Interviewer: The surface this 94-residue minibinder covers is a helix and the neighbouring sheet edge of Killer protein, from Gammaproteobacteria.

The target sequence is MSGIQAKHQRKLRMQLTAIDTAQEIDDINLPSFKLHHLKGNRDGIWSITVNGNWRITFEFIDGNAYILNYEDYH

The starting binder is GILEVVLEEDLFGLPIAVRSRLDPETGSPSISSEPLGRMSPRSRRYFKQFSEFLVLQHNANRPTLRAARTEEAFAREVRGVVERALARVERRFQ

In silico complex, binder last:
């Protein structure tokens, strides 16, 4: 695993921990995460940026997060 | 062309689908998962943990995934990522 991937992996772990411990969506609203709601879906689908164009998409309902997608968004 | 695999797995009683795509020219493999059945409180905890371990396993294995040149090789690598994530859930809850 390269040094870039290692830094990426550490940020992933930190972000997943934040998602895991969040009681409400604003607990995930940290500046570096670039949290935003995905428009066109009315059921609470959210996105955060890991680094570069890599994004985690997750559903957040009643304090429960479910990771849907992880991809490099070009 | 684009390499693509869809795997159906059993997550301790919950059927799930895992999808991965790789464009060999960009070298940026994706990973996603979704439940294929109704979730109980217990299976929700399993799926939550699985989806997190899956992302971590996928990211740790990006160089191997992006090196795949055939659908067979790519599917083999994605299957390995999925199996390791499943094993992590098993260790966590057993």
């Amino acid at each position: 695993m390269s040094g870039i991937q290692a830094k990426h992996q550490r940020k992933l772990r930190m972000q997943l921990t934040a998602i895991d411990t969040a009681q409400e969506i604003d607990d995930i609203n940290l500046p570096s995460f670039k949290l935003h709601h995905l428009k066109g879906n009315r059921d609470g689908i959210w996105s955060i940026t890991v680094n570069g164009n890599w994004r985690i998409t997750f559903e957040f309902i009643d304090g429960n997060a479910y990771i849907l997608n992880y991809e490099d968004y070009h | 062309g684009i390499l693509e695999v869809v795997l159906e797995e059993d997550l301790f009683g919950l059927p799930i689908a895992v999808r991965s795509r790789l464009d060999p020219e960009t070298g940026s493999p994706s990973i996603s998962s979704e439940p294929l059945g109704r979730m109980s409180p217990r299976s929700r905890r399993y799926f939550k943990q699985f989806s997190e371990f899956l992302v971590l396993q996928h990211n740790a294995n990006r160089p191997t995934l992006r090196a795949a040149r055939t659908e067979e090789a790519f599917a083999r690598e994605v299957r390995g990522v999925v199996e390791r994530a499943l094993a992590r859930v098993e260790r966590r809850f057993q």

How do they meet?

Designer: The binder's third strand pairs with the target's backbone at Leu68 and Tyr70. Its first helix lies across the target's Leu12, Leu16, Ile67 and Tyr70, with Asp20 toward one end and His8 and Trp54 toward the other. Every structure and outcome here is computed, with binding predicted from a modelled interface rather than measured.

Interviewer: The binder's Ser28, on the pairing strand, touches the target's Trp54 and hydrogen-bonds to Asp72. What happens with arginine in place of Ser28?

Designer: It brings a large predicted loss. The model finds no convincing way to dock this variant. In these surroundings, a long arginine may not fit where the small serine sits.

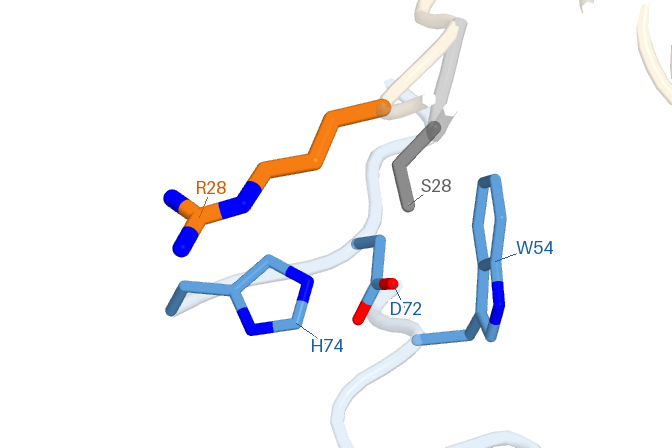
Arginine in place of Ser28, overlaid on the earlier pose near Trp54, Asp72 and His74, with the old side chain gray, the new one orange and target residues blue. In every panel, a dashed line is a polar contact in that particular model; the description keeps to bonds found in a majority of the models.

Interviewer: On the binder's helix, Glu52 rests against the target's Leu16 and Asp20, despite sharing the latter's charge. What about aspartate in place of Glu52?

Designer: That is a far poorer predicted binder, with no reliable placement on the target. Aspartate keeps the charge but is a carbon shorter, so it probably gives up packing without escaping the repulsion.

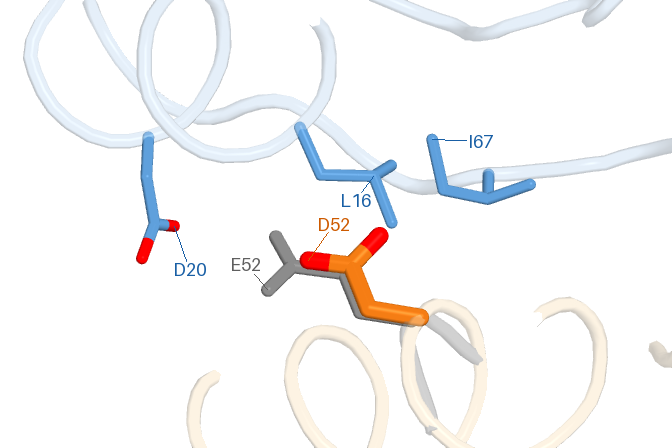
Aspartate in place of Glu52, overlaid on the earlier pose near the target's Leu16, Asp20 and Ile67.

Interviewer: Farther along that helix, Arg62 hydrogen-bonds to the target's His8 and leans on Trp54. And threonine in place of Arg62?

Designer: A predicted gain, making this the best design so far. Threonine keeps the Trp54 contact and drops the His8 bond. The binder's Pro29 now touches Trp54 and pairs with the backbone of Asp72, while its Ser28 switches to the target's His74. The smaller residue may give the strand room to settle.

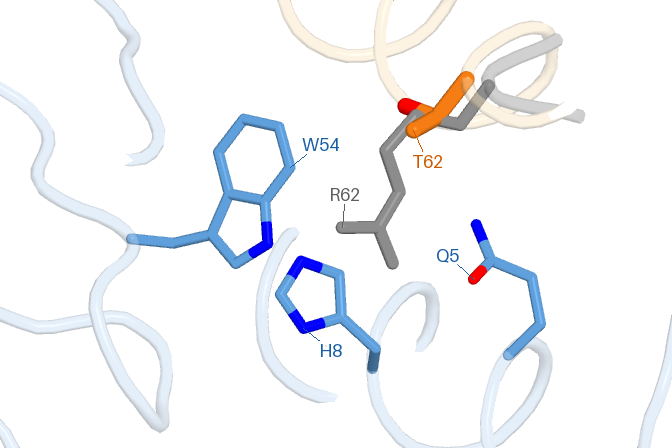
Threonine in place of Arg62, with the target's Gln5, His8 and Trp54.

Interviewer: So the binder's Ser28 now bonds to His74, and its Ile31 pairs with and packs against the target's Tyr70. What of aspartate in place of Ser28 together with valine in place of Ile31?

Designer: The variant is a poorer predicted binder. Valine preserves the Tyr70 contacts, but aspartate touches Trp54 and sits near the target's Asp72, and the binder's Pro29 loses its hold on both. Charge repulsion is plausible, though neither replacement is seen alone.

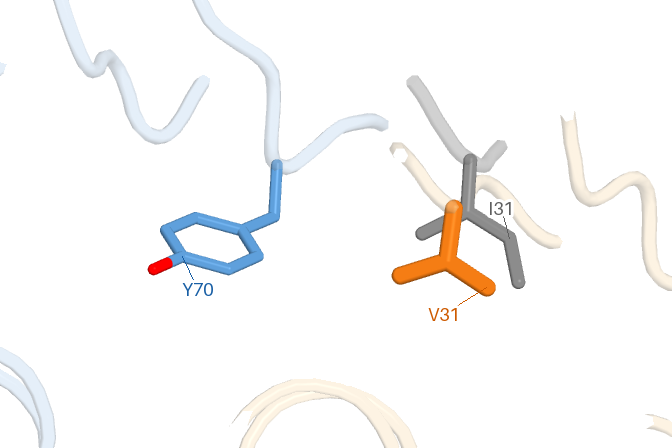
Valine in place of Ile31, with the target's Tyr70.

Interviewer: The binder's helical Lys48 forms a salt bridge with the target's Asp20, bonds to the backbone of Ala65 and touches Tyr66. How does glutamate in place of Lys48 fare?

Designer: The predicted loss is large, and no dependable complex emerges. Glutamate would face Asp20 with the same charge and cannot donate a hydrogen bond to the backbone, which likely accounts for it.

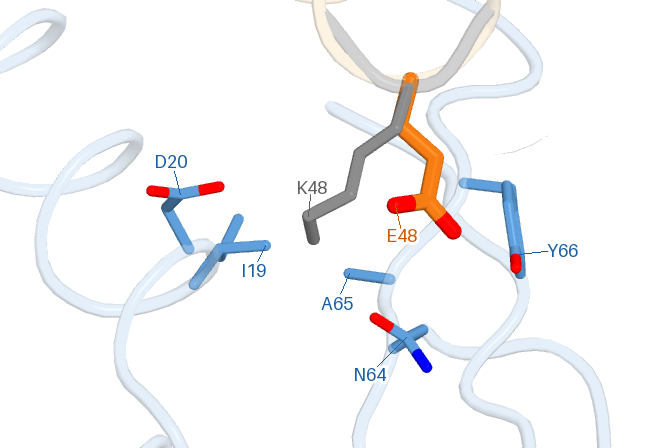
Glutamate in place of Lys48, overlaid on the earlier pose near the target's Ile19, Asp20, Asn64, Ala65 and Tyr66.

Interviewer: On the binder's strand, Pro29 lies against the target's Trp54 and pairs with Asp72. What does isoleucine in place of Pro29 do?

Designer: It gives a large predicted gain and becomes the best design so far. Isoleucine keeps those contacts, and the binder's Thr26 and Ser28 form bonds involving the backbone at the target's His74. A branched hydrophobic residue suits a strand better than proline does, so it may steady the pairing while covering the tryptophan.

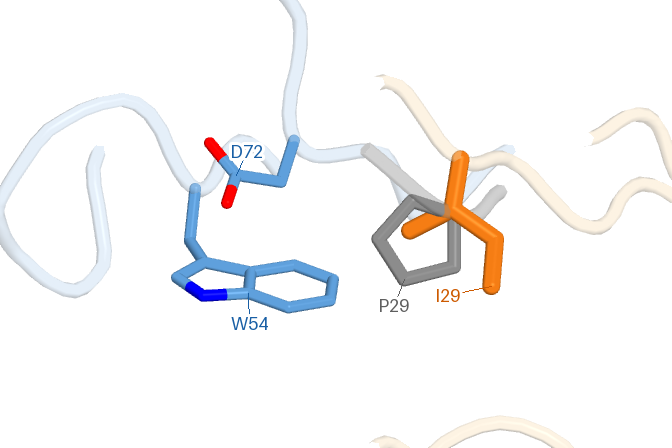
Isoleucine in place of Pro29, with the target's Trp54 and Asp72.

Interviewer: The binder's Ser28 now also touches the target's Tyr73. Its helical Asn59 hydrogen-bonds to the target's His8 and Tyr70 and contacts Leu12. What about arginine in place of Ser28 with aspartate in place of Asn59?

Designer: This is a better predicted binder, and both replacements carry forward in the best design so far. Arginine forms a salt bridge with the target's Glu71 and lies against Tyr73, while aspartate retains asparagine's contacts. The credit cannot be divided. The contrast with the earlier arginine suggests that context matters, since binder positions 29, 59 and 62 all differ now.

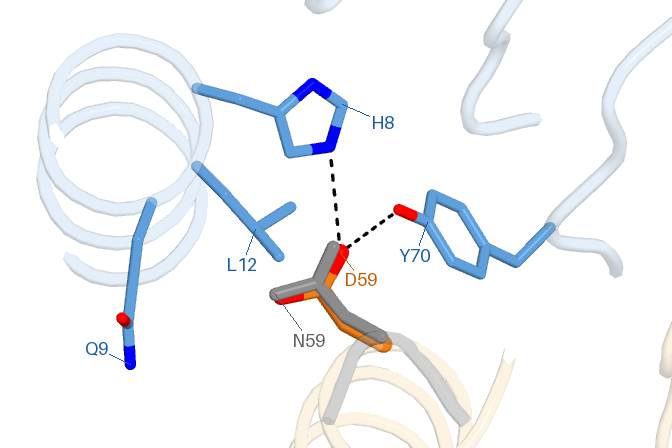
Aspartate in place of Asn59, with the target's His8, Gln9, Leu12 and Tyr70.

Interviewer: The binder's Ile29 covers Trp54 and pairs with Asp72, and its Glu52 sits against the target's Asp20. Suppose histidine in place of Ile29 and alanine in place of Glu52?

Designer: Together they cause a large predicted loss. Histidine keeps the backbone pairing but leaves Trp54, and alanine only grazes the target's Leu16 and Ile67. The binder's Lys48 also loses contacts around Asp20. Reduced packing at either site could be responsible.

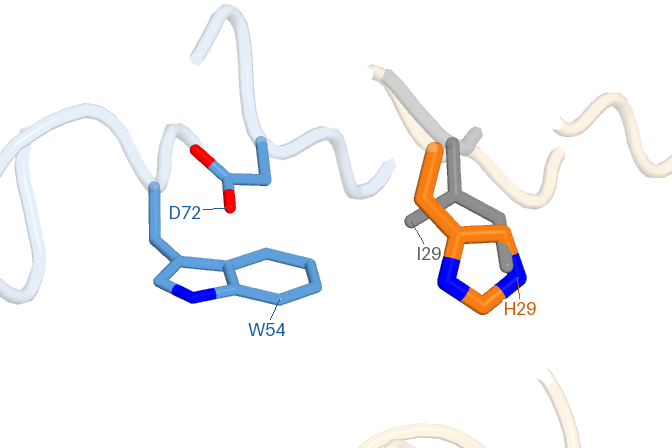
Histidine in place of Ile29, with the target's Trp54 and Asp72.

Interviewer: The binder's Asp59 bonds to the target's His8 and Tyr70, beside Leu12. What comes of phenylalanine in place of Asp59?

Designer: A much poorer predicted binder, which the model cannot position with any certainty. The ring can make neither hydrogen bond and is probably too bulky for a site that accommodates asparagine or aspartate.

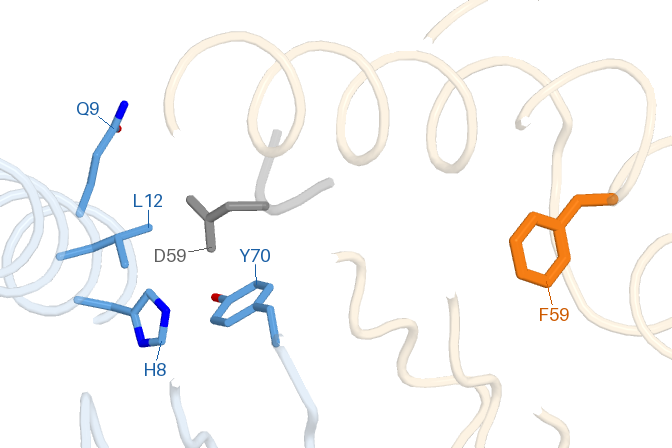
Phenylalanine in place of Asp59, overlaid on the earlier pose near the target's His8, Gln9, Leu12 and Tyr70.

Interviewer: Ser51, on the binder's helix, touches the target's Ile67. And valine in place of Ser51?

Designer: The result is a predicted loss. Valine still meets Ile67, but the binder's Ser33 no longer pairs with the target's Leu68, and its Lys48 slips from Ile19 and Asp20. Extra bulk here may push the partners apart.

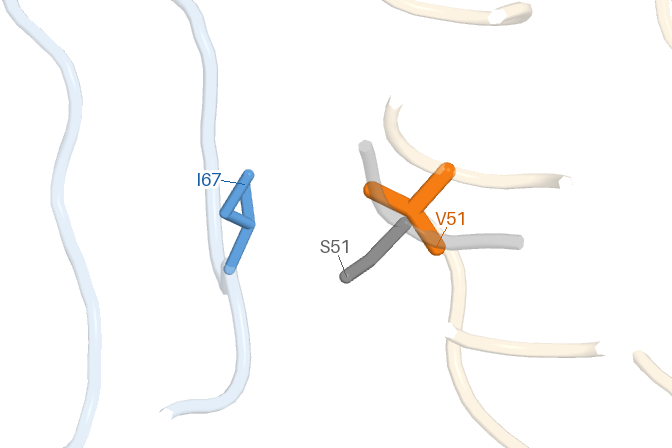
Valine in place of Ser51, with the target's Ile67.

Interviewer: The binder's Glu52 still lies against the like-charged Asp20. What happens with asparagine in place of Glu52?

Designer: Predicted binding weakens. Asparagine makes only glancing contact with the target's Leu16 and Ile67, and the binder's Gln49 loses its hydrogen bond to Asp20. Every replacement at this position is shorter than glutamate, so reach may matter more than relieving the repulsion.

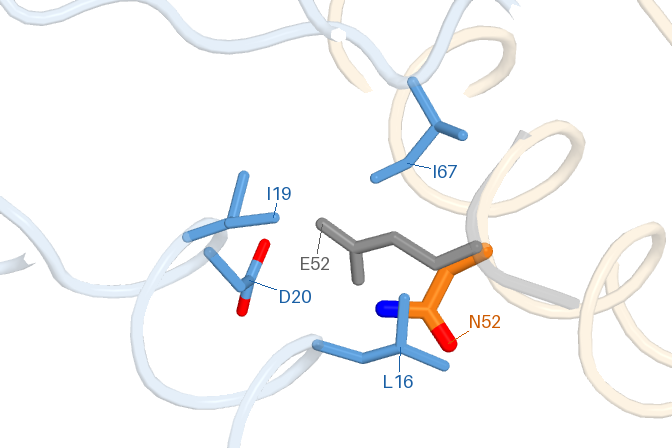
Asparagine in place of Glu52, with the target's Leu16, Ile19, Asp20 and Ile67.

Interviewer: On the binder's strand, Ser32 rests against the target's Asn69. What about threonine in place of Ser32?

Designer: That variant is a poorer predicted binder. Threonine keeps the same contact, while the binder's Val55 loses touch with the target's Leu16. The contacts offer no clear explanation.

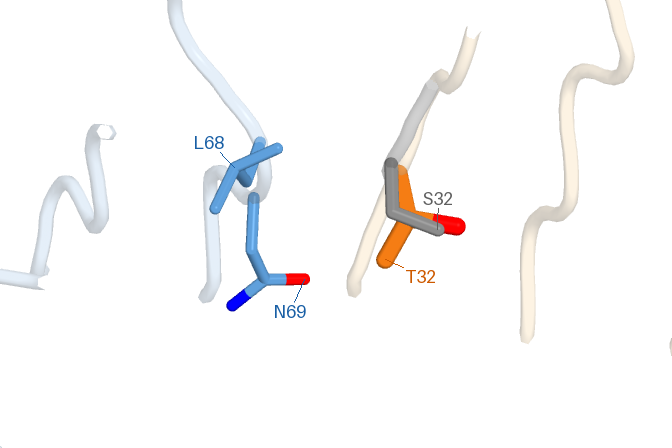
Threonine in place of Ser32, with the target's Leu68 and Asn69.

Interviewer: The binder's Arg28 has its salt bridge to Glu71 and lies on Tyr73. How does valine in place of Arg28 compare?

Designer: It comes with a predicted loss. Valine still touches the target's Tyr73 but cannot bond to Glu71, suggesting that a polar link to that glutamate is useful in this design.

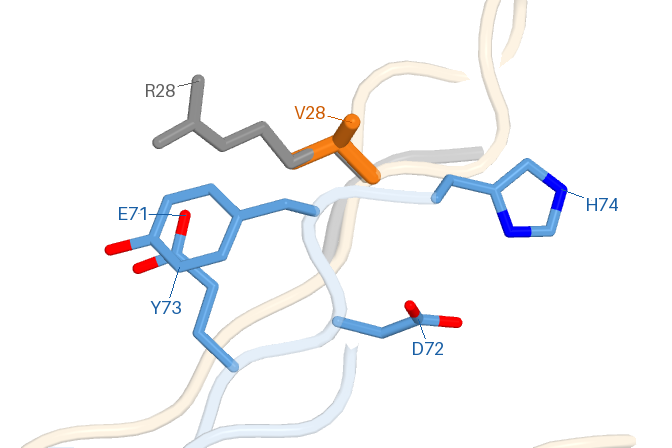
Valine in place of Arg28, with the target's Glu71, Asp72, Tyr73 and His74.

Interviewer: Leu56, on the binder's helix, packs against the target's Leu16. And phenylalanine in place of Leu56?

Designer: Predicted binding is essentially unchanged, and leucine stays. The ring only brushes the target's Arg13 and Leu16, so its added size appears to buy nothing.

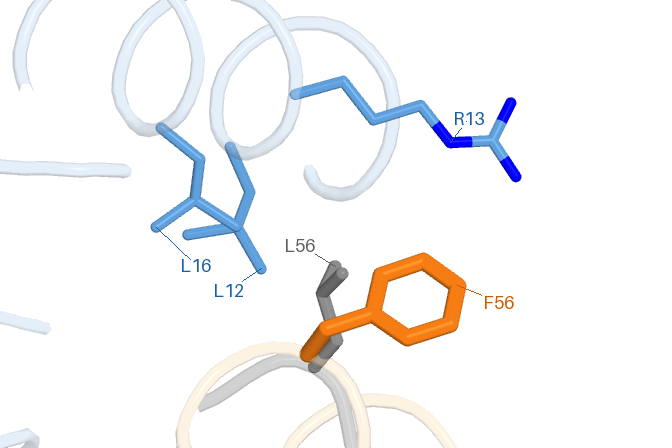
Phenylalanine in place of Leu56, with the target's Leu12, Arg13 and Leu16.

Interviewer: The binder's helical Arg66 forms a salt bridge with the target's Asp72. What does asparagine in place of Arg66 do?

Designer: It makes a poorer predicted binder. Asparagine has no lasting contact with the target, presumably because it lacks both the length and the charge to engage Asp72.

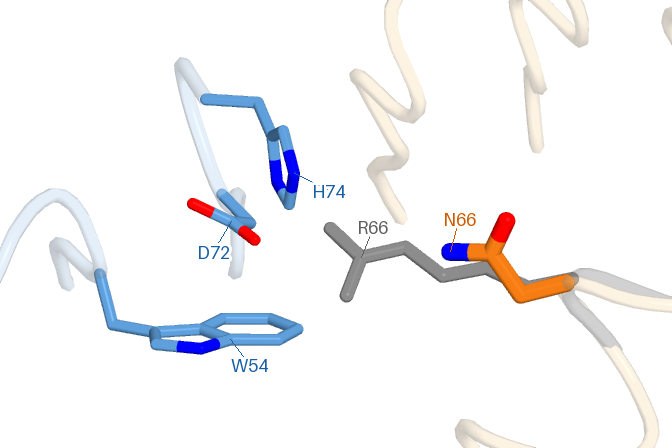
Asparagine in place of Arg66, with the target's Trp54, Asp72 and His74.

Interviewer: Ser30, on the binder's strand, touches the target's Glu71. What about valine in place of Ser30?

Designer: There is a predicted loss, although valine still touches Glu71. A nonpolar group may be a worse neighbour for that charge, but the contacts do not settle it.

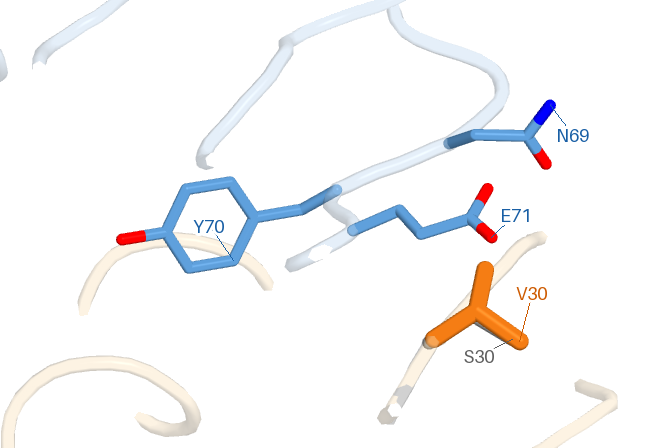
Valine in place of Ser30, with the target's Asn69, Tyr70 and Glu71.

Interviewer: The binder's Ile31 pairs with and packs on Tyr70, and its Ser51 touches Ile67. What of valine in place of Ile31 with leucine in place of Ser51?

Designer: The pair is a far poorer predicted binder. Valine holds the Tyr70 contacts, while leucine merely skims the target's Leu16, Ile67 and Tyr70. The pairing between the binder's Ser33 and the target's Leu68 disappears, as with valine at 51. That points toward crowding, though the replacement at 31 may contribute.

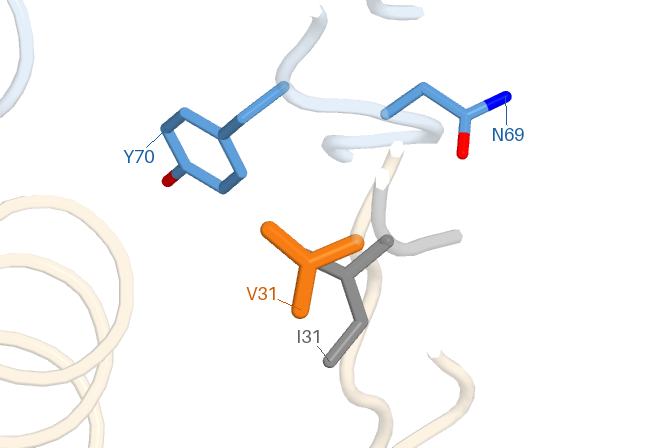
Valine in place of Ile31, with the target's Asn69 and Tyr70.

Interviewer: Returning to the binder's Arg66 and its salt bridge with Asp72, what about phenylalanine in place of Arg66?

Designer: The outcome is a predicted loss. The ring hardly reaches the target's Asp72. Since neither a polar nor an aromatic neutral residue matches arginine, the charge pairing probably matters.

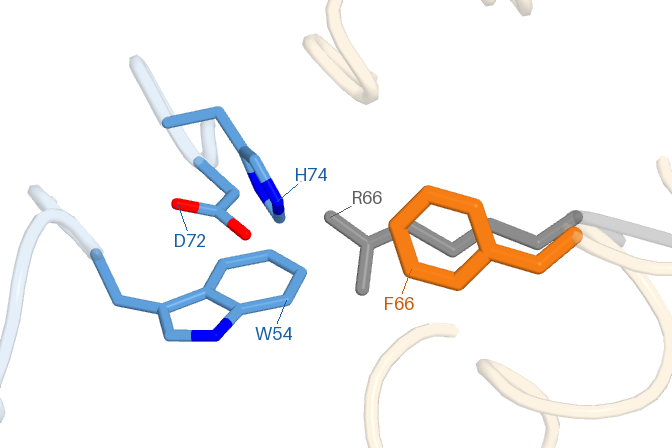
Phenylalanine in place of Arg66, with the target's Trp54, Asp72 and His74.

Interviewer: The binder's Arg28 engages Glu71 and Tyr73, and its helical Arg44 lies against the target's Tyr66. What happens with tryptophan in place of Arg28 and methionine in place of Arg44?

Designer: There is no clear predicted gain or loss, and neither replacement is kept. Tryptophan hydrogen-bonds to Glu71 and packs against it and Tyr73, while methionine makes no consistent contact. Tryptophan may stand in for arginine, though opposing effects could be cancelling.

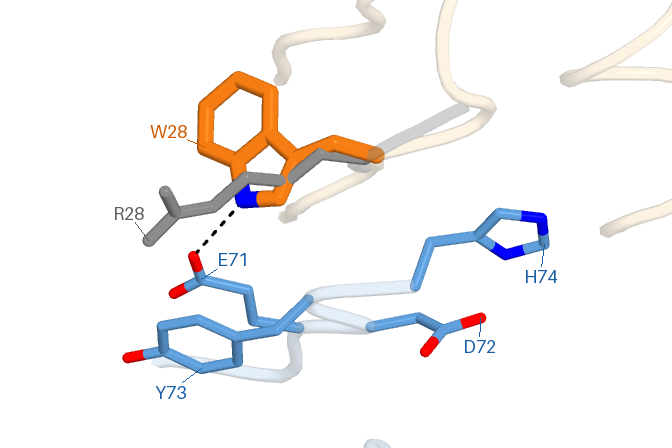
Tryptophan in place of Arg28, with the target's Glu71, Asp72, Tyr73 and His74.

Interviewer: Which design comes out best overall?

Designer: The one with arginine in place of Ser28, isoleucine in place of Pro29, aspartate in place of Asn59 and threonine in place of Arg62. It is a far better predicted binder than the start, and the model is confident of its interface.

Its sequence is GILEVVLEEDLFGLPIAVRSRLDPETGRISISSEPLGRMSPRSRRYFKQFSEFLVLQHDANTPTLRAARTEEAFAREVRGVVERALARVERRFQ

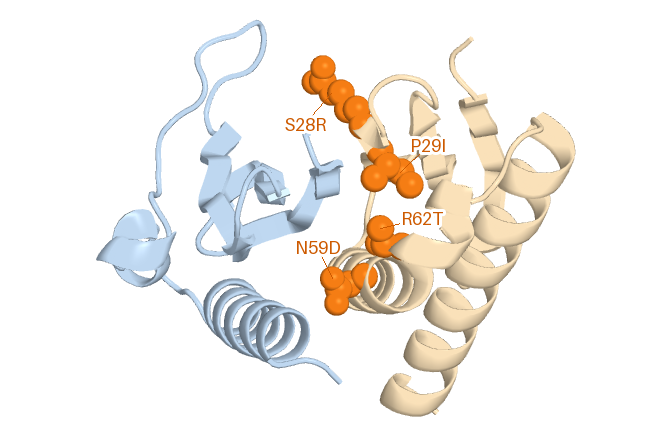
The whole final complex, with the target pale blue, the binder pale orange and side chains that differ from the start as orange spheres.

Interviewer: What does this target want from a binder?

Designer: The predictions favor a strand whose positions 29, 31 and 33 pair with the target's Asp72, Tyr70 and Leu68. Along it, they prefer isoleucine at 29 against Trp54, serines at 30 and 32, and a long hydrogen-bond donor at 28 for Glu71, provided its surroundings suit it.

On the binder's helix, they favor positive charges at 48 and 66, facing the target's Asp20 and Asp72, with small serine at 51 and glutamate's reach at 52. Hydrophobic residues at 55 and 56 cover the target's Leu12 and Leu16. Position 59 suits a compact polar residue bonding to His8 and Tyr70, and 62 does better with threonine than arginine beside Trp54.

The predictions argue against added bulk at binder positions 51 and 59, shorter side chains at 52, a negative charge at 48, and giving up the salt bridge at 66.